The target was a bacterial redoxin with this sequence: MMNYRLASLVTMLAVAFFSAMPNQVLASGQALEEAKALLKGEMAKFQLHDEPRELPYIAVTDEAGNPVSLADFSGRVVLLNIWATWCAPCVAEMPSLNALQERAAGTEFDVVPLSVDRGSVVVQKFYNQHELRHLLIFMDEAGNSVSELEVGGLPTSILIDHNGREVGRFEGDANWNSDDVIRLIGAYVRAARRQDS

The starting design was an 85-residue minibinder: DDDDVVFRYGDLRVRVRNLNGPNDPDHPVRALVIPKGPGHYRVAIYPPRKPGTYRYRVRFELPNSVTEAESELKPGESAEYEVSD

Co-folded model of the target and the binder:
């Protein structure tokens, strides 16, 4: 009886030791290694971090004015896009972000376009004018996202993993509906699925 | 069922039926699904941005639970739900 319990305890301790290692660290390391091989073509200048970075709290509202936080996306991969309607390169890439969101429907991925415009009405008119029908609208409620996220210019796109941490960022506009983007995002979506399964 | 728009995340299916008529793919209903823990979700439903009043029946399908709600929305509004298996 005690010998069986001791053998079971040793087995449980070995399992508990491996279970005590943060799954987040293991998943981040695997996704990081995959992502390094994917920094090419459209994503060649993607700034991949050596380790995921914690994000500050950012007060966000959705298009209906409801409070939302970046933490609400935990379990999902997010492309956080900091932009404005008066920013020409932001405007140039918005159709590709809209196409990416449509293509990613039903997956563990979202585009989160965070506007620094002063009111949602101008953004809603912009979306109608440019037929951005798949993207949601998010507003920088406190007006501090640029400073808190240390954004150097618009647009800036921040890739956030399923643990709510920044894995990297892309400064300037891109074609977000390219296969290079899908492959890079896919590395992190696969990591999200491994932890949720 | 034929005209339902389905949103998926994990084990959750969110099935949205337009009660006013057929869906217009050029003016889609949109959703945000936020996982809050095992079998627990927050869901927001956003109507099309085209002017109008949109009535929806929303069905939340989980392995061990099926619930429904109805909403009436205008552009700029949302319907929000907490759903658990």
């Amino acid at each position: 009886m005690m010998n069986y319990r001791l053998a079971s305890l040793v087995t449980m301790l070995a399992v508990a030791f491996f279970s005590a290692m943060p799954n987040q660290v293991l998943a981040s390391g695997q996704a990081l290694e995959e992502a390094k091989a994917l920094l090419k073509g459209e994503m060649a200048k993607f700034q991949l971090h050596d380790e995921p970075r914690e994000l500050p709290y950012i007060a966000v509202t959705d298009e209906a004015g409801n409070p939302v936080s970046l933490a609400d996306f935990s379990g999902r991969v997010v492309l956080l896009n900091i932009w404005a309607t008066w920013c020409a390169p932001c405007v140039a890439e918005m159709p590709s972000l809209n196409a990416l969101q449509e293509r990613a429907a039903g997956t563990e991925f979202d585009v989160v376009p965070l506007s620094v415009d002063r009111g949602s009405v101008v953004v809603q008119k912009f979306y109608n004018q440019h037929e951005l029908r798949h993207l949601l609208i998010f507003m920088d409620e406190a007006g501090n996202s640029v400073s808190e996220l240390e954004v150097g210019g618009l647009p800036t796109s921040i890739l956030i993993d399923h643990n709510g941490r920044e894995v990297g960022r892309f400064e300037g506009d891109a074609n977000w509906n390219s296969d290079d983007v899908i492959r890079l995002i896919g590395a992190y979506v696969r990591a999200a699925r491994r932890q949720d399964s | 069922d034929d005209d339902d728009v389905v949103f998926r995340y994990g084990d959750l299916r969110v099935r949205v039926r337009n009660l006013n008529g057929p869906n217009d793919p050029d003016h889609p209903v949109r959703a945000l699904v936020i996982p809050k823990g095992p079998g627990h979700y927050r869901v927001a439903i956003y109507p099309p941005r085209k002017p109008g009043t949109y009535r929806y029946r929303v069905r939340f399908e989980l392995p061990n639970s099926v619930t429904e709600a109805e909403s009436e929305l205008k552009p700029g509004e949302s319907a929000e739900y907490e759903v658990s298996d």

The site combined the target's acidic Asp62, Glu63 and Asp72 with hydrophobic Phe73, Tyr127, Leu136, Ile137 and Phe138, and extended to a loop running from Ser74 to Arg76. The binder met it with strands and their connecting loops. All structures here, and all gains, losses and ties, were computed rather than measured. Each round was built on the best design so far, the baseline.

The first round tried V33D+I34V+P35E+R49Y. On the binder's third strand, Val33 had no steady contact, Ile34 rested against target Asp72, and Pro35 grazed target Ser74. The binder's loop residue Arg49 formed a salt bridge with target Glu63, packed against Tyr127 and Ile137, and hydrogen-bonded to the backbone of Leu132 and Leu135. Introduced together, the swaps were a predicted setback for binding. No reliable pose emerged. Tyrosine lacks arginine's charge and its multiple hydrogen-bond donors, a plausible cause, though the other swaps may have contributed.

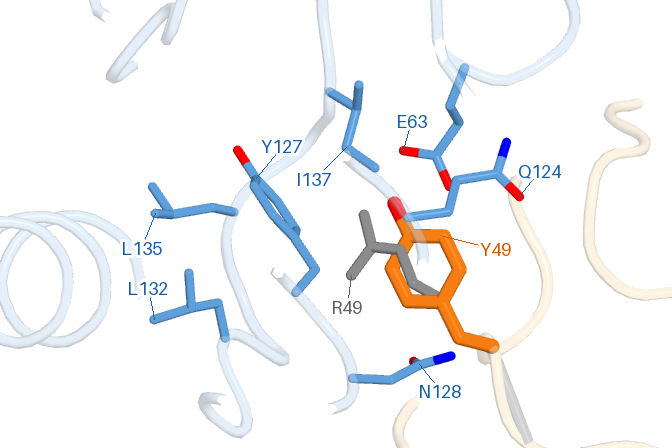
R49Y, overlaid on the baseline pose near target Glu63, Tyr127 and Ile137, with the old side chain gray, the new one orange and target residues blue. Only one of the repeated predictions is pictured each time, with dashes for its possible hydrogen bonds; some don't hold up in repeat predictions, and the text doesn't count them.

Round two combined D26N+Y46F+R49K. Besides Arg49, this involved the binder's loop residue Asp26, which had a backbone hydrogen bond with target Arg133, and Tyr46 on strand four, which hydrogen-bonded to target Asp62 and lay against Glu63 and Leu136. With these swaps, engagement was expected to weaken. The complex could not be modelled with confidence. Conservative swaps can still remove useful chemistry: phenylalanine has no hydroxyl, and lysine cannot spread hydrogen bonds as widely as arginine.

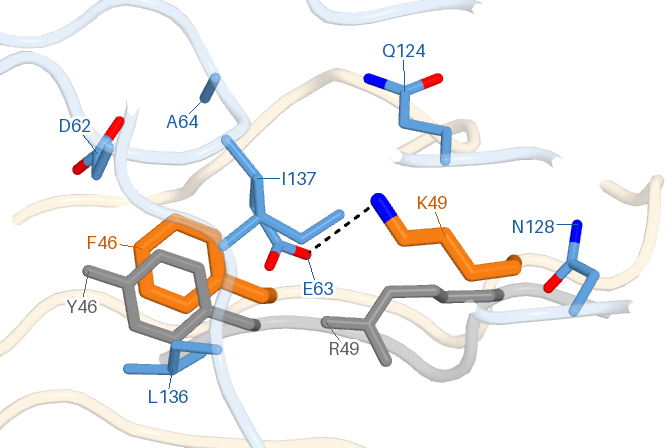
R49K and Y46F near target Asp62, Glu63 and Leu136.

Round three revisited the binder positions facing target Arg133, Asp62 and Glu63 with D26W+Y46R+R49F. This variant was predicted to be a worse binder than the baseline. Its placement was uncertain too, so the new arginine at 46 apparently could not make up for what was removed, despite the acidic target residues nearby.

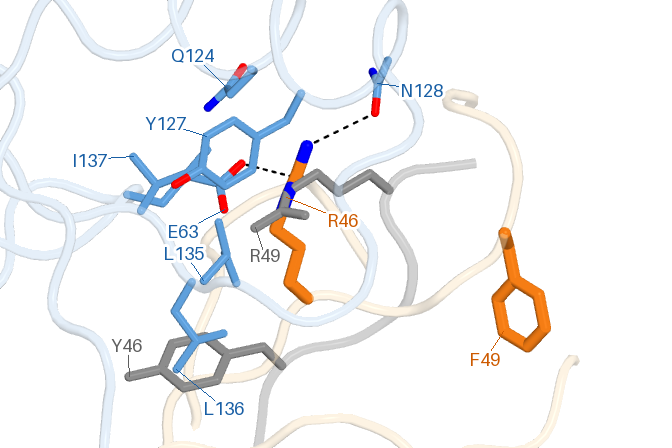
Y46R and R49F near target Glu63, Tyr127 and Leu136.

In round four, D26R+A31G+L32V+R49S again replaced binder Asp26 and Arg49, along with two residues on strand three. Ala31 had brushed target Leu136, while Leu32 nestled against target Phe73, Leu136 and Phe138. Computed affinity decreased, and no dependable pose was found. Shorter side chains at 32 and 49 may have left both patches underfilled.

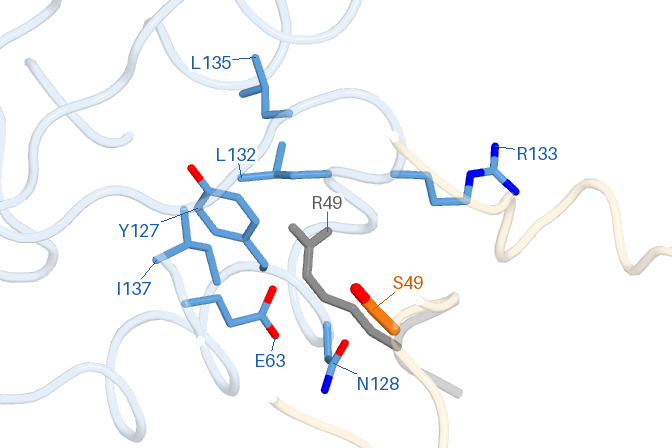
R49S near target Glu63, Tyr127 and Ile137.

Round five tested Y9I+R30F+L32M+R49K, once more including Leu32 and Arg49. The binder's Tyr9, on strand one, had leaned on target Arg76. Its Arg30, on strand three, had paired with target Glu63 and packed against His134 and Leu136. The combination impaired predicted binding, leaving no trustworthy pose. Both arginines that paired with Glu63 were gone, which may have mattered, but the swaps could not be judged separately.

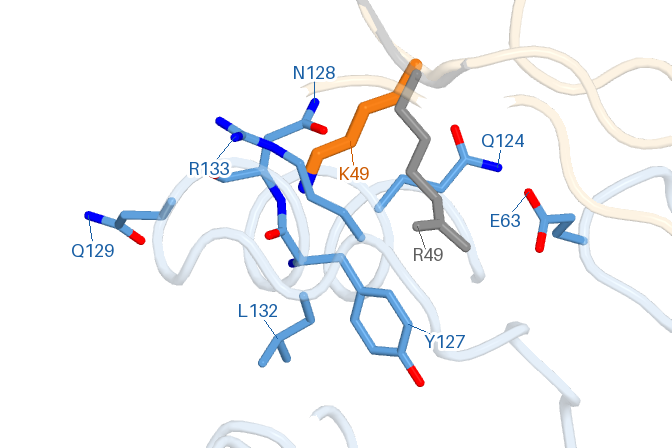
R49K, overlaid on the baseline pose near target Glu63, Tyr127 and Leu132.

Round six brought Y9N+G10P+K36E. Binder Tyr9 had touched target Arg76, the adjacent loop residue Gly10 had no steady partner, and Lys36 on strand three formed a salt bridge with target Asp72. The set was a setback for modelled binding, with no clear docking position. Proline might have strained the loop, and glutamate might have repelled Asp72.

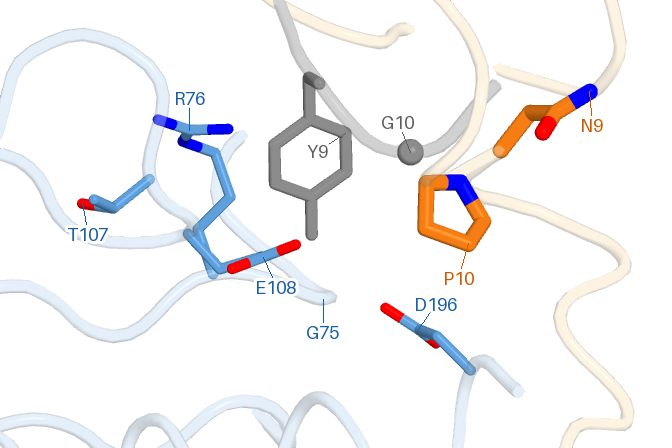
Y9N and G10P, overlaid on the baseline pose near target Gly75 and Arg76.

Round seven was Y9E+P28D+K36N+S78M. Along with Tyr9 and Lys36, it changed two binder loop residues: Pro28, which sat against target Arg133, and Ser78, which hydrogen-bonded to target Asn66. Engagement was predicted to suffer. Without a convincing pose, and with contacts altered all around the site, no single cause could be identified.

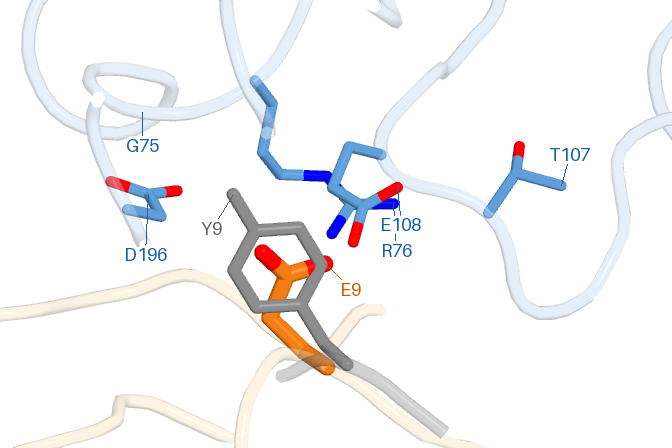
Y9E, overlaid on the baseline pose near target Arg76 and Glu108.

Round eight made just one swap, Y9S, replacing the binder ring that lay against target Arg76. The variant was predicted to bind far better than the baseline and took its place. Ser9 itself hardly reached Arg76, but binder Arg8 gained a backbone hydrogen bond with that residue, and binder Arg30 gained one to the backbone of target Leu135. Removing the ring perhaps let the binder settle more closely. The result also suggested that earlier variants at position 9 had been held back by their companion swaps or the particular replacement, rather than by losing tyrosine.

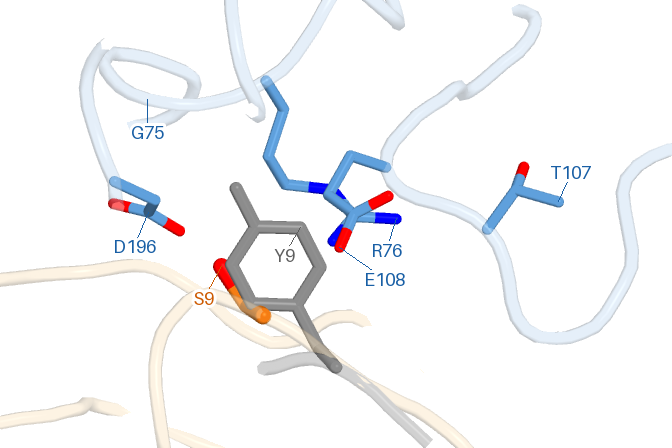
Y9S near target Gly75 and Arg76.

Round nine added R42Y+S78N+E80K to the Ser9 baseline. Binder Arg42, on strand four, had a salt bridge with target Asp72. Binder Ser78 and Glu80, the latter on strand seven, both hydrogen-bonded to target Asn66, with Glu80 also near the like-charged Asp62. Predicted affinity fell sharply. Tyr42 only skimmed Asp62 and Asn66, Asn78 lay against target Ala64 instead of bonding to Asn66, and Lys80 kept a hydrogen bond to Asn66. The bonds lost at 42 and 78 may have outweighed any relief from charge repulsion.

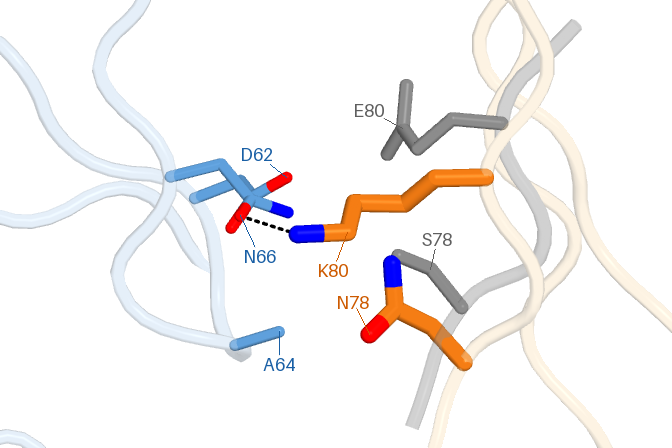
S78N and E80K near target Asp62, Ala64 and Asn66.

Round ten tested G10Y alone, at a binder glycine that now grazed target Asp196. The swap severely impaired computed binding. Yet Tyr10 packed against target Ser74 and Gly75 and hydrogen-bonded to the Gly75 backbone. Elsewhere, binder Arg30 lost its hydrogen bond to target Leu135. The ring may have gained local contacts at the expense of the overall fit.

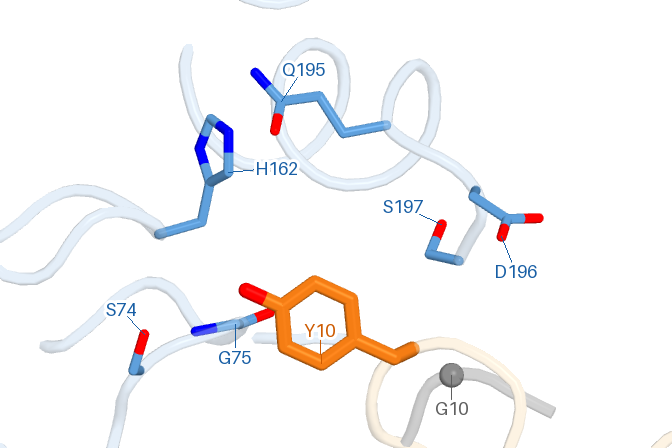
G10Y near target Ser74, Gly75 and Asp196.

Round eleven tried S65T on the binder's sixth strand, where serine had no steady target contact. This was a roughly neutral change for predicted binding, and the baseline stayed. Threonine made no steady contact either, as expected away from the interface.

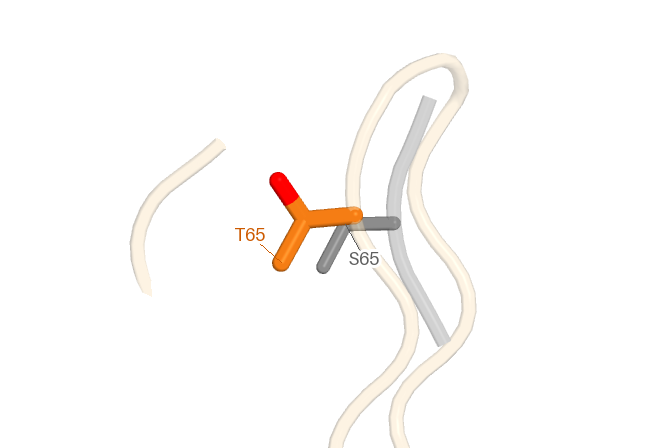
S65T, with no target residue close enough to be drawn.

Round twelve combined S9D+G10R+A44I+E80V. Binder Ser9 and Gly10 had lightly touched target Arg76 and Asp196, respectively. Ala44, on strand four, had no steady contact, and Glu80 bonded to target Asn66 beside Asp62. With these swaps, engagement was expected to improve, and all four were carried forward. Asp9 had no steady partner, Arg10 hydrogen-bonded to the backbone of target Ser74, Ile44 packed against Asn66, and Val80 just reached Asn66. Removing the acid near Asp62 may have helped, though no swap was isolated. Position 10 evidently could accept a large side chain, at least a flexible one in this setting. The gain came despite losing the Arg8 hydrogen bond and the salt bridges from binder Lys36 and Arg42 to target Asp72, so those contacts looked dispensable here.

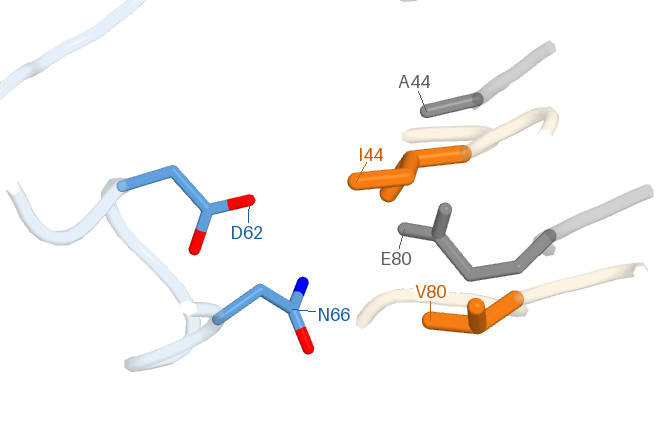
E80V and A44I near target Asp62 and Asn66.

Round thirteen tried R30Y+L32V+R49N+V80S. The binder's Arg30 and Arg49 had both paired with target Glu63 and bonded to the target backbone, its Leu32 now lay against target Val68 and Phe73, and its Val80 brushed target Asn66. The variant was predicted to be a far worse binder than the baseline. No credible pose remained, plausibly because the charge pairing and hydrophobic packing at the center were disrupted together.

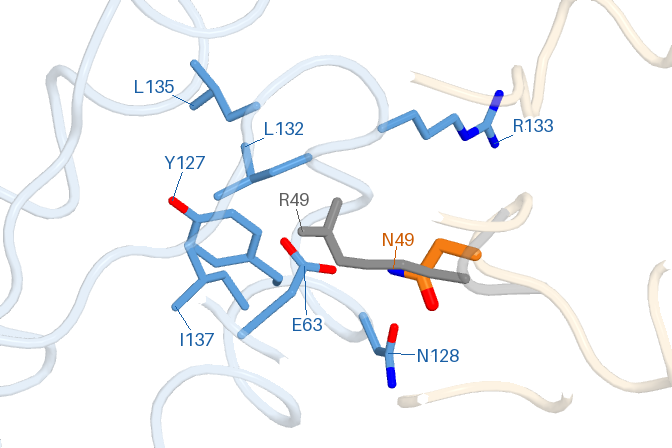
R49N, overlaid on the baseline pose near target Glu63, Tyr127 and Leu135.

Round fourteen tested V33I+P35R+Y81F. Binder Val33 and Pro35 had both grazed target Asp72, with Pro35 also near Ser74, while Tyr81 on strand seven had no steady contact. Modelled affinity increased, making this the new baseline. Ile33 and Phe81 had no steady partners, and Arg35 packed against target Gly75 despite the nearby positive charge of Arg76. Binder Asp9 now formed a salt bridge with Arg76, and binder Arg10 exchanged its Ser74 hydrogen bond for a salt bridge with target Asp196. Those pairs may have outweighed the packing lost between binder Ile44 and target Asn66, and between binder Pro28 and target His134. Which swap brought this about was unclear.

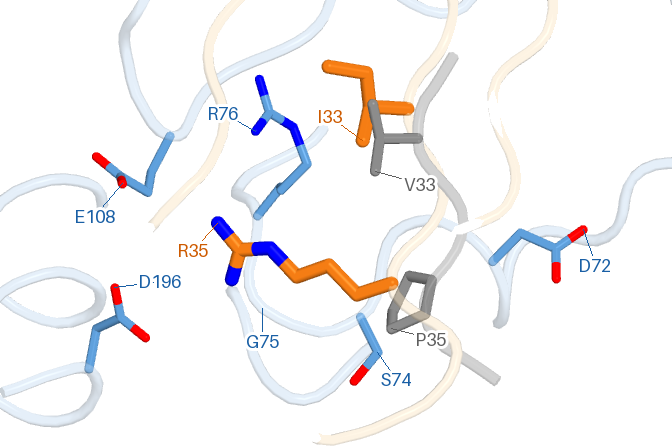
P35R and V33I near target Asp72, Gly75 and Arg76.

Round fifteen made R35K+S78T+V80E. Binder Arg35 had rested on target Gly75, Ser78 had hydrogen-bonded to target Asn66, and Val80 had barely reached Asn66. The swaps greatly impaired predicted binding. The pose shifted: Lys35 only brushed target Asp72, Thr78 skimmed Ala64 and Asn66 without the hydrogen bond, and Glu80 found no steady partner. Binder Arg30 gained packing against target His134, but Arg10 lost its salt bridge to target Asp196 and Leu32 slipped off target Leu136. Small local changes seemed to have unsettled distant contacts.

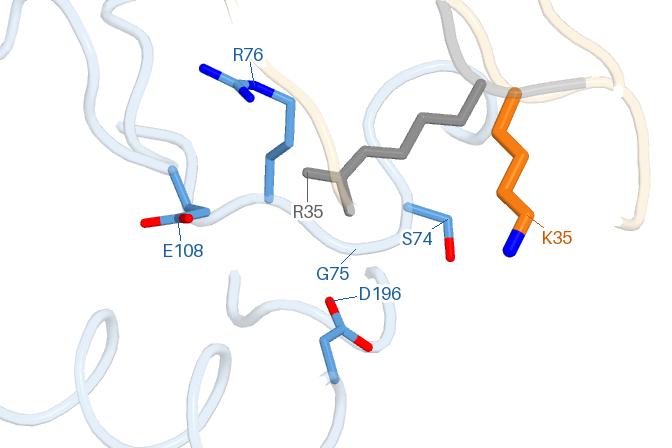
R35K near target Ser74, Gly75 and Arg76.

The best design overall came from round fourteen. It differed from the start by Y9D+G10R+V33I+P35R+A44I+E80V+Y81F and was predicted to bind far better, with a confidently modelled interface.

Its sequence was: DDDDVVFRDRDLRVRVRNLNGPNDPDHPVRALIIRKGPGHYRVIIYPPRKPGTYRYRVRFELPNSVTEAESELKPGESAVFEVSD

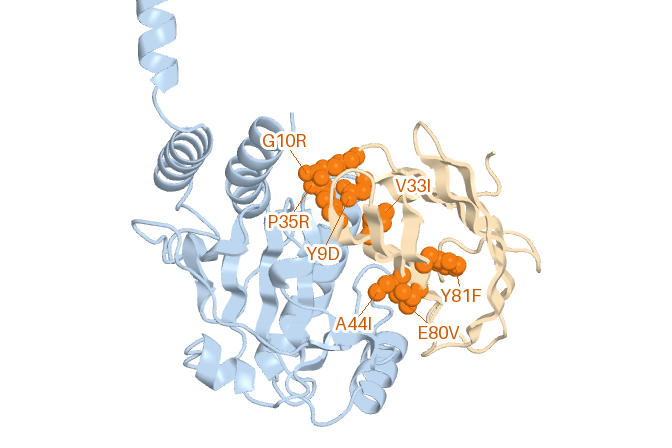
The final complex, with the target pale blue, the binder pale orange and side chains that differ from the start as orange spheres.

The predictions favored keeping the binder's original core: Arg30 and Arg49 paired with target Glu63, Leu32 against target Phe73, Leu136 and Phe138, and Tyr46 hydrogen-bonded to target Asp62. Arg49 suited its place by combining charge, packing and hydrogen bonds to the target backbone. Every variant replacing it fared worse, even with lysine, although it was never changed alone. The same caveat applied to binder Ser78, whose small hydroxyl side chain bonded to target Asn66.

At the edge, the predictions favored a small residue at binder position 9, with aspartate able to pair with target Arg76, and arginines at 10 and 35 to meet target Asp196 and Gly75. An uncharged valine at 80, near target Asp62, also belonged to the favored combination. The clearest thing to avoid was tyrosine at 9 or 10, where single swaps showed that a ring could touch the target and still lower predicted binding.